A phenylalanine on one of the target's helices sits in the middle of this site, with a strand on one side and a loop and the N-terminal tail nearby. The target is a mobile element protein from Pseudomonadota, possibly just one domain of it, and the binder was a nanobody of 125 residues. Every structure and outcome here was computed, and none was measured.

Target sequence: MDNATLIGIDLGKHTFHLHGQDSKGKAVFRKKLSRKQLIEFFSIFHACTIVMEACAGLHYMARKLATFGHMVNLISPQFVRPFVK

Starting nanobody: EVQLVESGGGLVQPGGSLRLSCAASGFTITGYLMAWFRQAPGKEREGVSGILVRFDIEYYADSVKGRFTISSDNAKNTVYLQMNSLRPEDTAVYYCARGPNMSTITLRESYYVYWGKGTLVTVSS

Backbone model:
Amino acid sequence: MDNATLIGIDLGKHTFHLHGQDSKGKAVFRKKLSRKQLIEFFSIFHACTIVMEACAGLHYMARKLATFGHMVNLISPQFVRPFVK
Amino acid sequence: EVQLVESGGGLVQPGGSLRLSCAASGFTITGYLMAWFRQAPGKEREGVSGILVRFDIEYYADSVKGRFTISSDNAKNTVYLQMNSLRPEDTAVYYCARGPNMSTITLRESYYVYWGKGTLVTVSS
């Protein structure tokens, strides 16, 4: 298992659902984090690719995460849903 | 001085359970990536499970998913590996290891610098 290099993020009601994958697309971890925990995690975590759904209200979060050195891709919710499993 | 002391190994029948402990000293586990590795006789050491302690983010090798659970008790500065539904192929020396700061999630051995001496787990009829 290689380092987690891609993290999909789904928005739940009051939490963010993270799904980490390695460079080969293998599932590495999943975790629910609060907004505060999400910012703290990515302020420390190695630069990676973040994929998250394009919703109103997430554009600020995407910019914030990019300031930590991550490559943030906003995509249609239908393309994000496979990360939930 | 950084030290990791594993305990809890032993002989168990297939289908049994064991809980391994890794008592850490010389550092606080919440700042680090902590992991369990194992080495069966004649085989390369392989990653079993890891935890990014501060966020309680757990990850597992495919061979142990659903059977093993990694956890921590931060007040005791200790990491645990609960091993259920044990199989003969789980027989190995199990090592606790400390990785880098909380910047990565991996079971690649080369990322882990500090190691315990190991505890033997034997799963046999």
């Amino acid at each position: 298992m290689d380092n987690a290099t891609l993290i999909g993020i789904d928005l739940g009601k009051h939490t963010f659902h993270l799904h980490g994958q390695d460079s080969k697309g293998k599932a590495v971890f999943r975790k629910k984090l609060s907004r505060k925990q999400l910012i703290e995690f990515f302020s420390i975590f190695h630069a990676c690719t973040i994929v998250m759904e394009a919703c109103a209200g997430l554009h600020y979060m995407a910019r914030k995460l990019a300031t930590f050195g991550h490559m943030v891709n906003l995509i249609s919710p239908q393309f994000v849903r496979p990360f939930v499993k | 001085e950084v030290q990791l002391v594993e305990s809890g190994g032993g002989l168990v029948q297939p289908g049994g359970s064991l809980r391994l402990s890794c008592a850490a000293s010389g550092f606080t586990i919440t700042g680090y990536l902590m992991a369990w590795f194992r080495q069966a006789p004649g085989k390369e050491r392989e990653g079993v499970s890891g935890i990014l302690v501060r966020f309680d983010i757990e990850y597992y090798a495919d061979s142990v998913k659903g059977r093993f659970t990694i956890s921590s008790d931060n007040a005791k500065n200790t990491v645990y590996l609960q091993m259920n539904s044990l199989r003969p192929e789980d027989t190995a020396v199990y090592y606790c290891a400390r990785g880098p700061n909380m910047s990565t999630i991996t079971l690649r051995e080369s990322y882990y610098v500090y190691w315990g001496k190991g505890t033997l787990v034997t799963v046999s009829s």

Numbering runs sequentially along each chain, with no antibody scheme, and all mutations are in the binder. At the start, the binder's CDR2 gathered L52, F55 and I57 around that phenylalanine, the target's F41, flanked by salt bridges from R54 to target E40 and from D56 to target K31. CDR3 ran along the target's N-terminus and the loop carrying F45 and H46.

The first variant was D56G/E58P/Y59H/S103G. Besides its salt bridge, D56 had made a backbone hydrogen bond to target K31. E58 had grazed target V28 and F29, Y59 had rested on M1 and V28, and S103 had paired its backbone with that of H46. The predicted interface was far worse than that of the starting design. No reliable pose emerged. Losing the salt bridge could have contributed, as could the altered backbone freedom that glycine and proline bring.

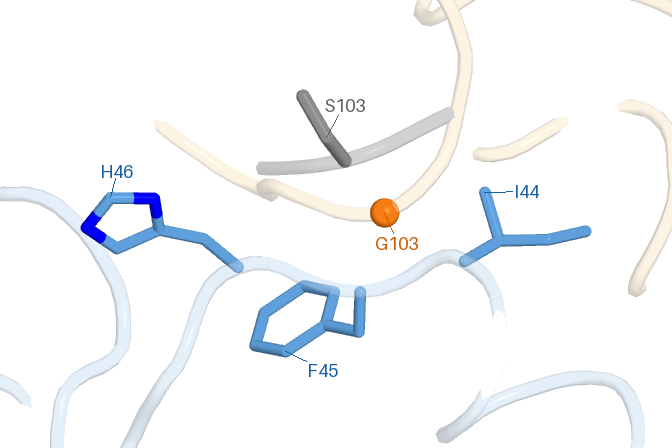
S103G near target I44, F45 and H46, overlaid on the earlier pose, with the old side chain gray, the new one orange and target residues blue. Dashes in these pictures mark polar contacts in a single prediction; the discussion ignores those that don't recur across predictions.

In L52A/F55L/L107G/R108K, L52 had lain against target F41, F55 against E40 and F41, and L107 against M1, while R108 had formed a salt bridge with D2. This variant was predicted to bind far worse, and could not be placed with confidence. Lysine kept the charge, but the other mutations all shrank hydrophobic side chains, which probably left F41 and M1 poorly covered.

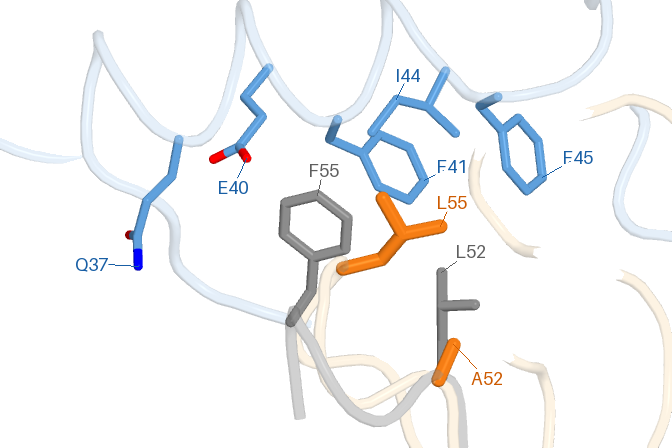
F55L and L52A overlaid on the earlier pose, near target Q37, E40, F41, I44 and F45.

L33T changed a CDR1 residue that had no steady contact with the target. With it, the modelled binder held the target more firmly, and it became the best design so far. The threonine made no steady contact either. Elsewhere, binder I105 gained packing on target A4, while Y59 left target V28 and T104 lost a hydrogen bond to target N3. A smaller residue may have let the neighbouring loops settle differently, but the contacts do not really explain the gain.

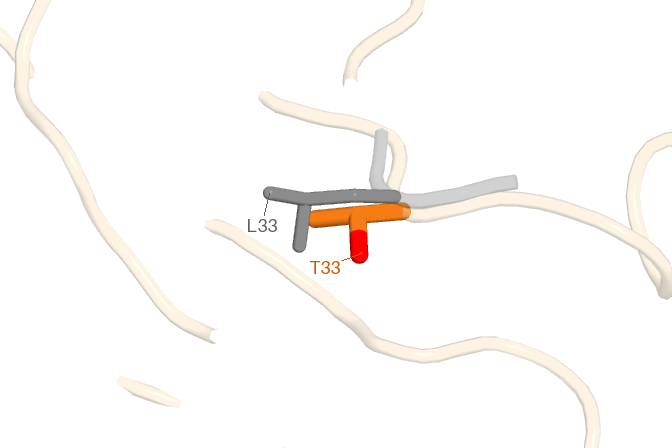
L33T in the binder, with no target residue close enough to be drawn.

On that background came L52K/T106Y/L107S/R108N. L52 had touched target F41, T106 had packed and hydrogen-bonded against N3, and L107 and R108 had lain on M1 and D2. The interface was computed to be far worse than that of the best design so far, with no dependable pose. A charge beside F41 and a thinner, uncharged contact with the N-terminus were both plausible liabilities.

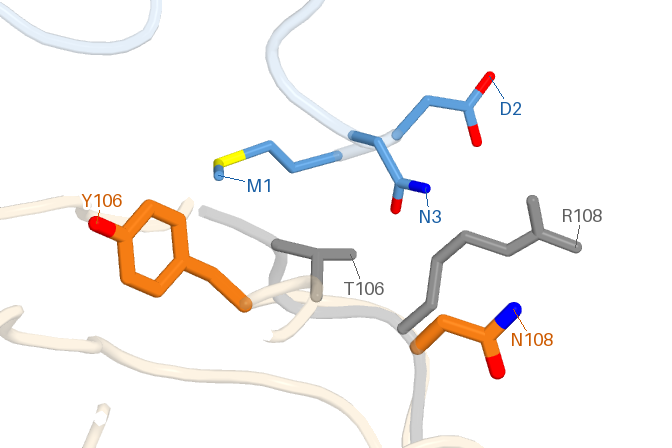
T106Y and R108N overlaid on the earlier pose, beside target M1, D2 and N3.

E58M/M102F/S103D/T106H altered the light contact of E58 with the target strand, the packing of M102 on target I44, the residue pairing with the H46 backbone, and the hydrogen bond from T106 to N3. Predicted binding was far worse, and no clear arrangement of the complex was found. Bulkier rings and a new charge may have crowded CDR3 where it ran close to the target, though no single mutation could be blamed.

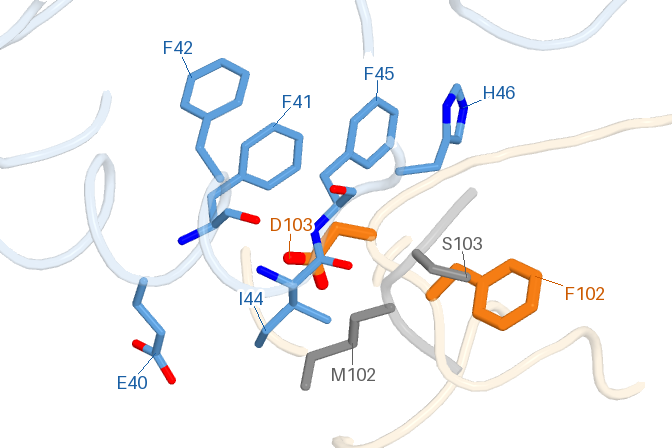
M102F and S103D overlaid on the earlier pose, with target residues including F41, I44, F45 and H46.

Next was T30N/M102P/T104R/V113A. Neither T30 nor V113 had touched the target steadily, whereas M102 had sat on target I44 and T104 on H46. With these mutations, the binder was predicted to grip more firmly, and all four were carried forward with L33T. P102 now lay on target H46, and R104 reached both N3 and H46, while N30 and A113 still made no steady contact.

The neighbours shifted too. Binder S103 added a backbone hydrogen bond with target I44 and packed on F45, and F55 reached I44, although T106 and Y111 lost hydrogen bonds to N3. Proline may have steadied the loop while the long arginine spanned the target's tail and loop, but this variant alone could not divide the credit.

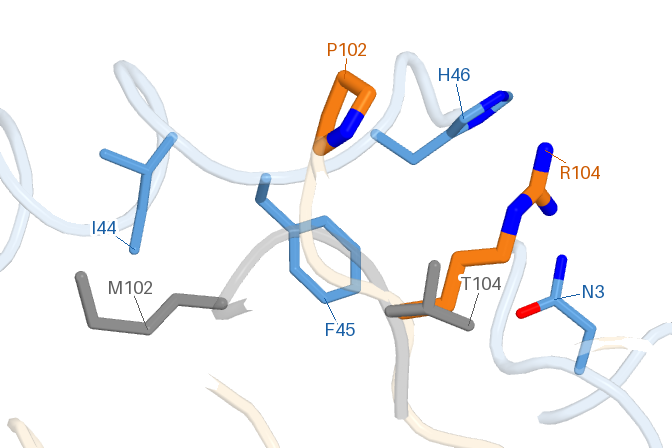
T104R and M102P beside target N3, I44, F45 and H46.

L52S/R104F/I105D/L107M replaced that arginine, along with the leucines on target F41 and M1. It also replaced I105, which had nestled among target A4, F29, F41 and F45 and paired its backbone with A4. The interface was likely far worse than that of the best design so far, and the pose was unresolved. Aspartate at 105 was the obvious suspect, since burying a carboxylate among phenylalanines is costly, but it was not tested alone.

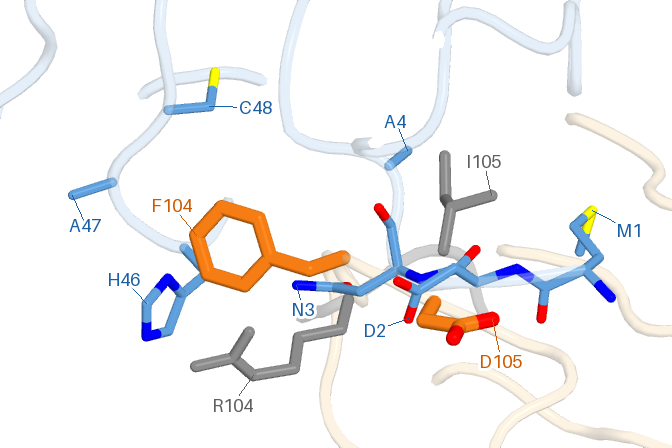
R104F and I105D overlaid on the earlier pose, with target residues including N3, A4 and H46.

In F55Y/Y59E/I105L/L107F, the binder's F55 had by now spread across target Q37, E40, F41 and I44, with a backbone hydrogen bond to K31. I105 had filled its hydrophobic niche, and Y59 and L107 had flanked target M1. This variant was expected to bind far worse, and gave no trustworthy pose. Apart from the glutamate these were conservative swaps, so either a charge near M1 was unwelcome or the packing depended on exact shape, or both.

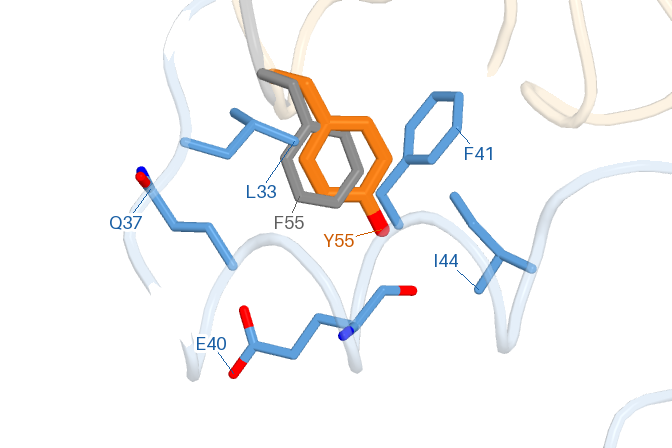
F55Y overlaid on the earlier pose, near target L33, Q37, E40, F41 and I44.

I57E changed only the isoleucine that had lain against target F29, K31 and F41. The binder's computed hold became far weaker, and it no longer docked convincingly. The nearby lysine might seem to invite an acid, but it already had binder D56 as a partner. Position 57 more likely needed a nonpolar side chain to cover the two aromatic rings.

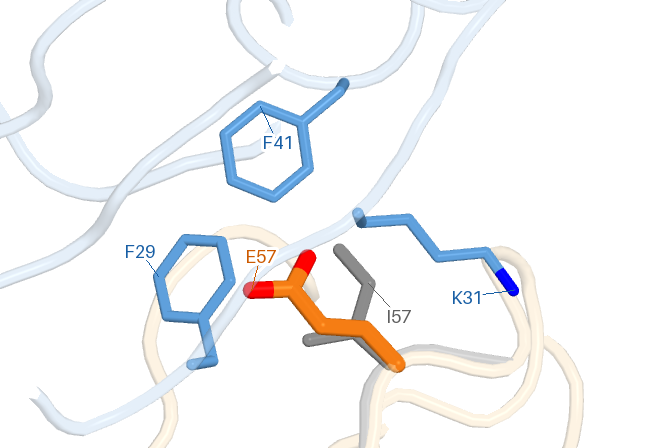
I57E overlaid on the earlier pose, facing target F29, K31 and F41.

T33L/R54K/P102M/R104S restored the original residues at 33 and 102 and changed two arginines. T33 had made no steady contact, R54 had formed the salt bridge to target E40, P102 had lain on H46, and R104 on N3 and H46. The predicted interface was far worse than that of the best design so far.

K54 kept the salt bridge, L33 stayed out of contact and M102 returned to target I44, but S104 only brushed N3, F45 and H46. Binder F55 lost its contacts with target K31 and I44, and S103 its backbone bond to I44. Regained contacts from Y59 to target V28 and from I105 to N3 evidently did not compensate for undoing much of the earlier rearrangement.

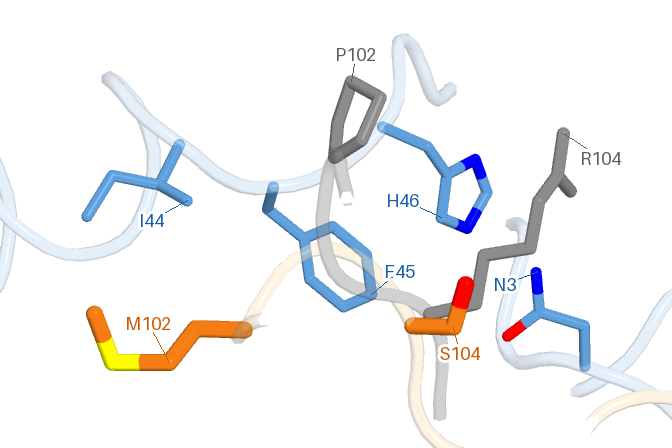
R104S and P102M beside target N3, I44, F45 and H46.

E58I replaced a glutamate that had only skimmed target V28 and F29. This variant was predicted to bind about the same, and the glutamate was kept. Isoleucine skimmed the same residues, so this side chain probably contributed little, even though it was next in sequence to I57.

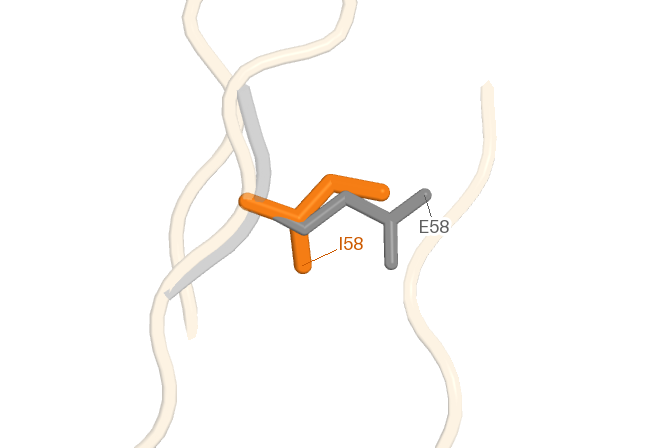
E58I in the binder, with no target residue near enough to be drawn.

P102L/S103G/R104T/Y111N was confined to CDR3. P102 and R104 had shared target H46, R104 and Y111 had touched N3, and S103 had packed on F45 with backbone bonds to I44 and H46. The modelled binder held the target far less firmly. L102 moved to I44, G103 kept only the H46 bond, T104 touched only N3, and N111 lost steady contact. Binder I105 gained a backbone bond to N3, but F55 left target I44 and R108 stopped packing on D2. The loop seemed to have lost its close fit around H46.

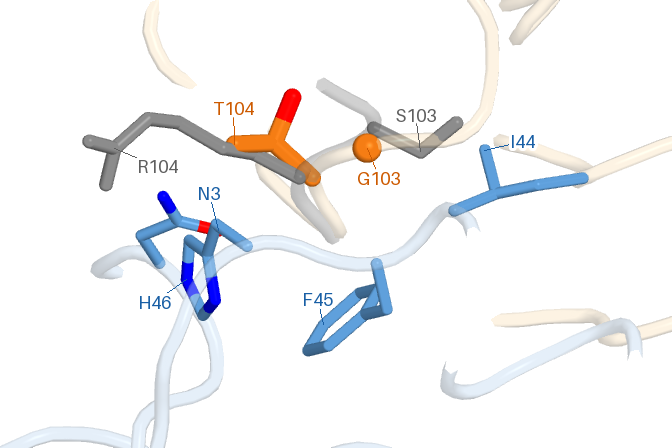
S103G and R104T beside target N3, I44, F45 and H46.

In Y59L/R104K/L107Q/R108K, Y59 and L107 had covered target M1, R104 had spanned N3 and H46, and R108 had paired with D2. The interface was computed to be far worse than that of the best design so far, and its geometry was uncertain. Every charge was preserved, so charge alone was apparently insufficient. Lysine lacks arginine's flat guanidinium group, although the changes around M1 could equally have been responsible.

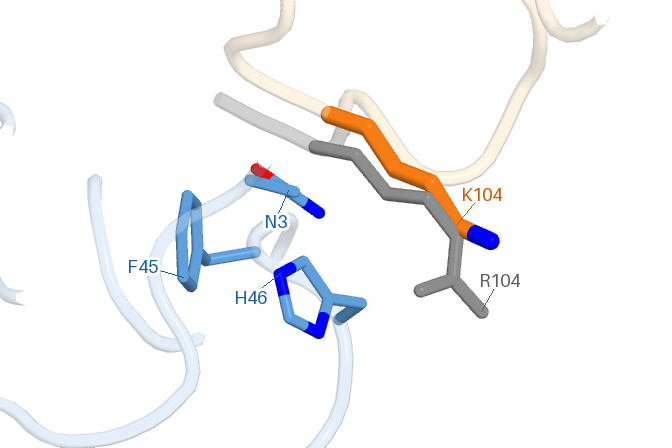
R104K near target N3, F45 and H46.

F55D/E58S/S103T/I105G changed F55 on the target helix, the peripheral E58, S103 against the target loop, and I105 among the target's phenylalanines. Predicted binding was far worse, with no credible pose. Aspartate would have faced target E40 with a like charge, and glycine would have left the niche at 105 empty, either of which could have done the damage.

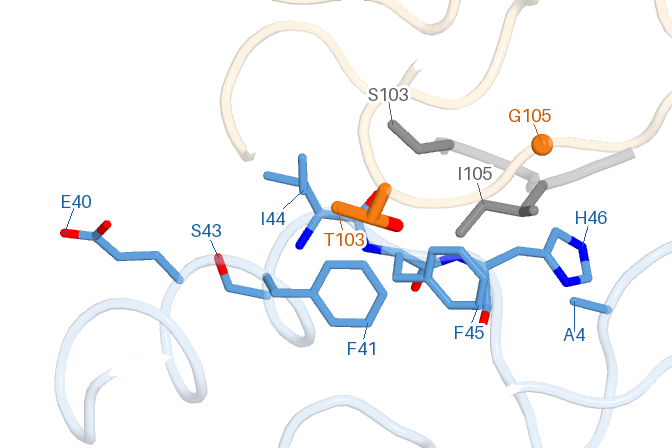
I105G and S103T overlaid on the earlier pose, with target residues including A4, F41, I44, F45 and H46.

R104T on its own put back the original threonine where arginine had packed on target N3 and H46. The binder was predicted to hold the target far less firmly. Threonine made only glancing contact with N3, F45 and H46. Binder P102 slid from H46 to I44, L52 left F41, and F55 lost its backbone bond to K31, while framework K65 picked up a hydrogen bond to the backbone of target A27. Arginine therefore mattered in this background, perhaps by seating CDR3 in a way that also positioned CDR2.

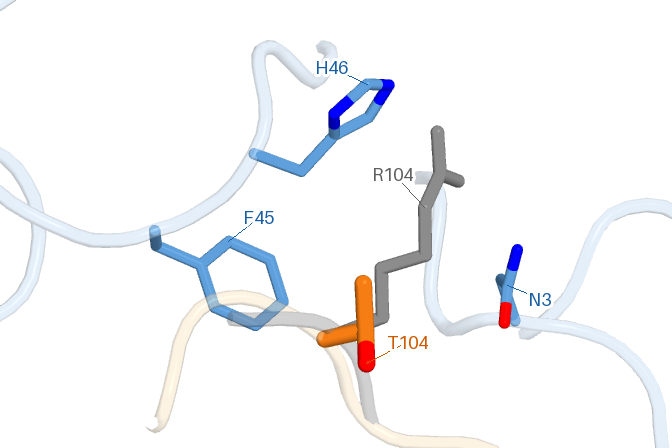
R104T beside target N3, F45 and H46.

F55M exchanged the ring that had covered target Q37, E40, F41 and I44 for a flexible chain. The predicted interface was far worse than that of the best design so far, and no pose could be trusted. Hydrophobicity alone was evidently not enough, and the helix probably suited the flat shape of phenylalanine. The results with leucine, tyrosine and aspartate were consistent with that, though each came with other mutations.

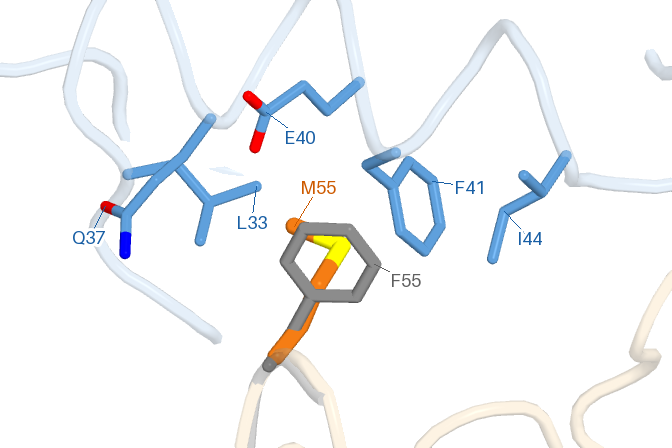
F55M overlaid on the earlier pose, near target L33, Q37, E40, F41 and I44.

The best design overall was T30N/L33T/M102P/T104R/V113A, with a confidently modelled interface and far better predicted binding than the start.

Final nanobody: EVQLVESGGGLVQPGGSLRLSCAASGFTINGYTMAWFRQAPGKEREGVSGILVRFDIEYYADSVKGRFTISSDNAKNTVYLQMNSLRPEDTAVYYCARGPNPSRITLRESYYAYWGKGTLVTVSS

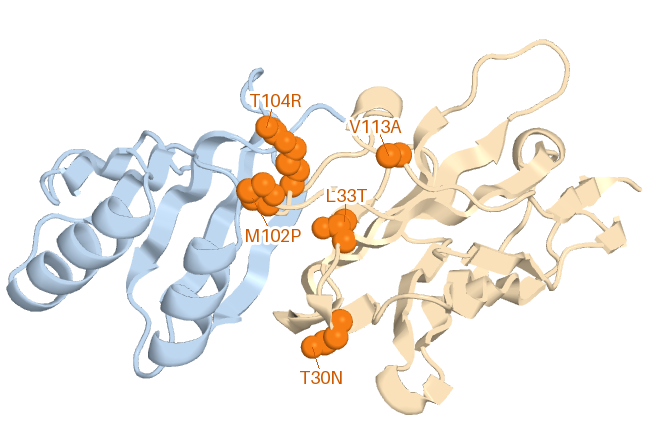
The whole final complex, with the target pale blue, the binder pale orange and the side chains that differ from the start as orange spheres.

For this target, the predictions favor close nonpolar packing around its F41 and F29, supplied by the binder's L52, F55, I57 and I105. Single mutations support phenylalanine at 55 and isoleucine at 57, while the evidence for 52 and 105 comes from contacts and combined mutations. Across the target's N3 and H46 they favor arginine at 104, in a loop whose P102 lies on H46 and whose S103 pairs with the target backbone. Away from the interface, they prefer threonine to leucine at 33.

Around that core, the best model kept binder Y59 and L107 on target M1, and salt bridges from binder R54, D56, D62 and R108 to target E40, K31, K26 and D2, respectively, though none of these was tested alone. Position 58 accepted either glutamate or isoleucine. The predictions argue against putting charge into the aromatic patch, shortening the side chain at 104, or assuming that another hydrophobic residue can stand in for F55.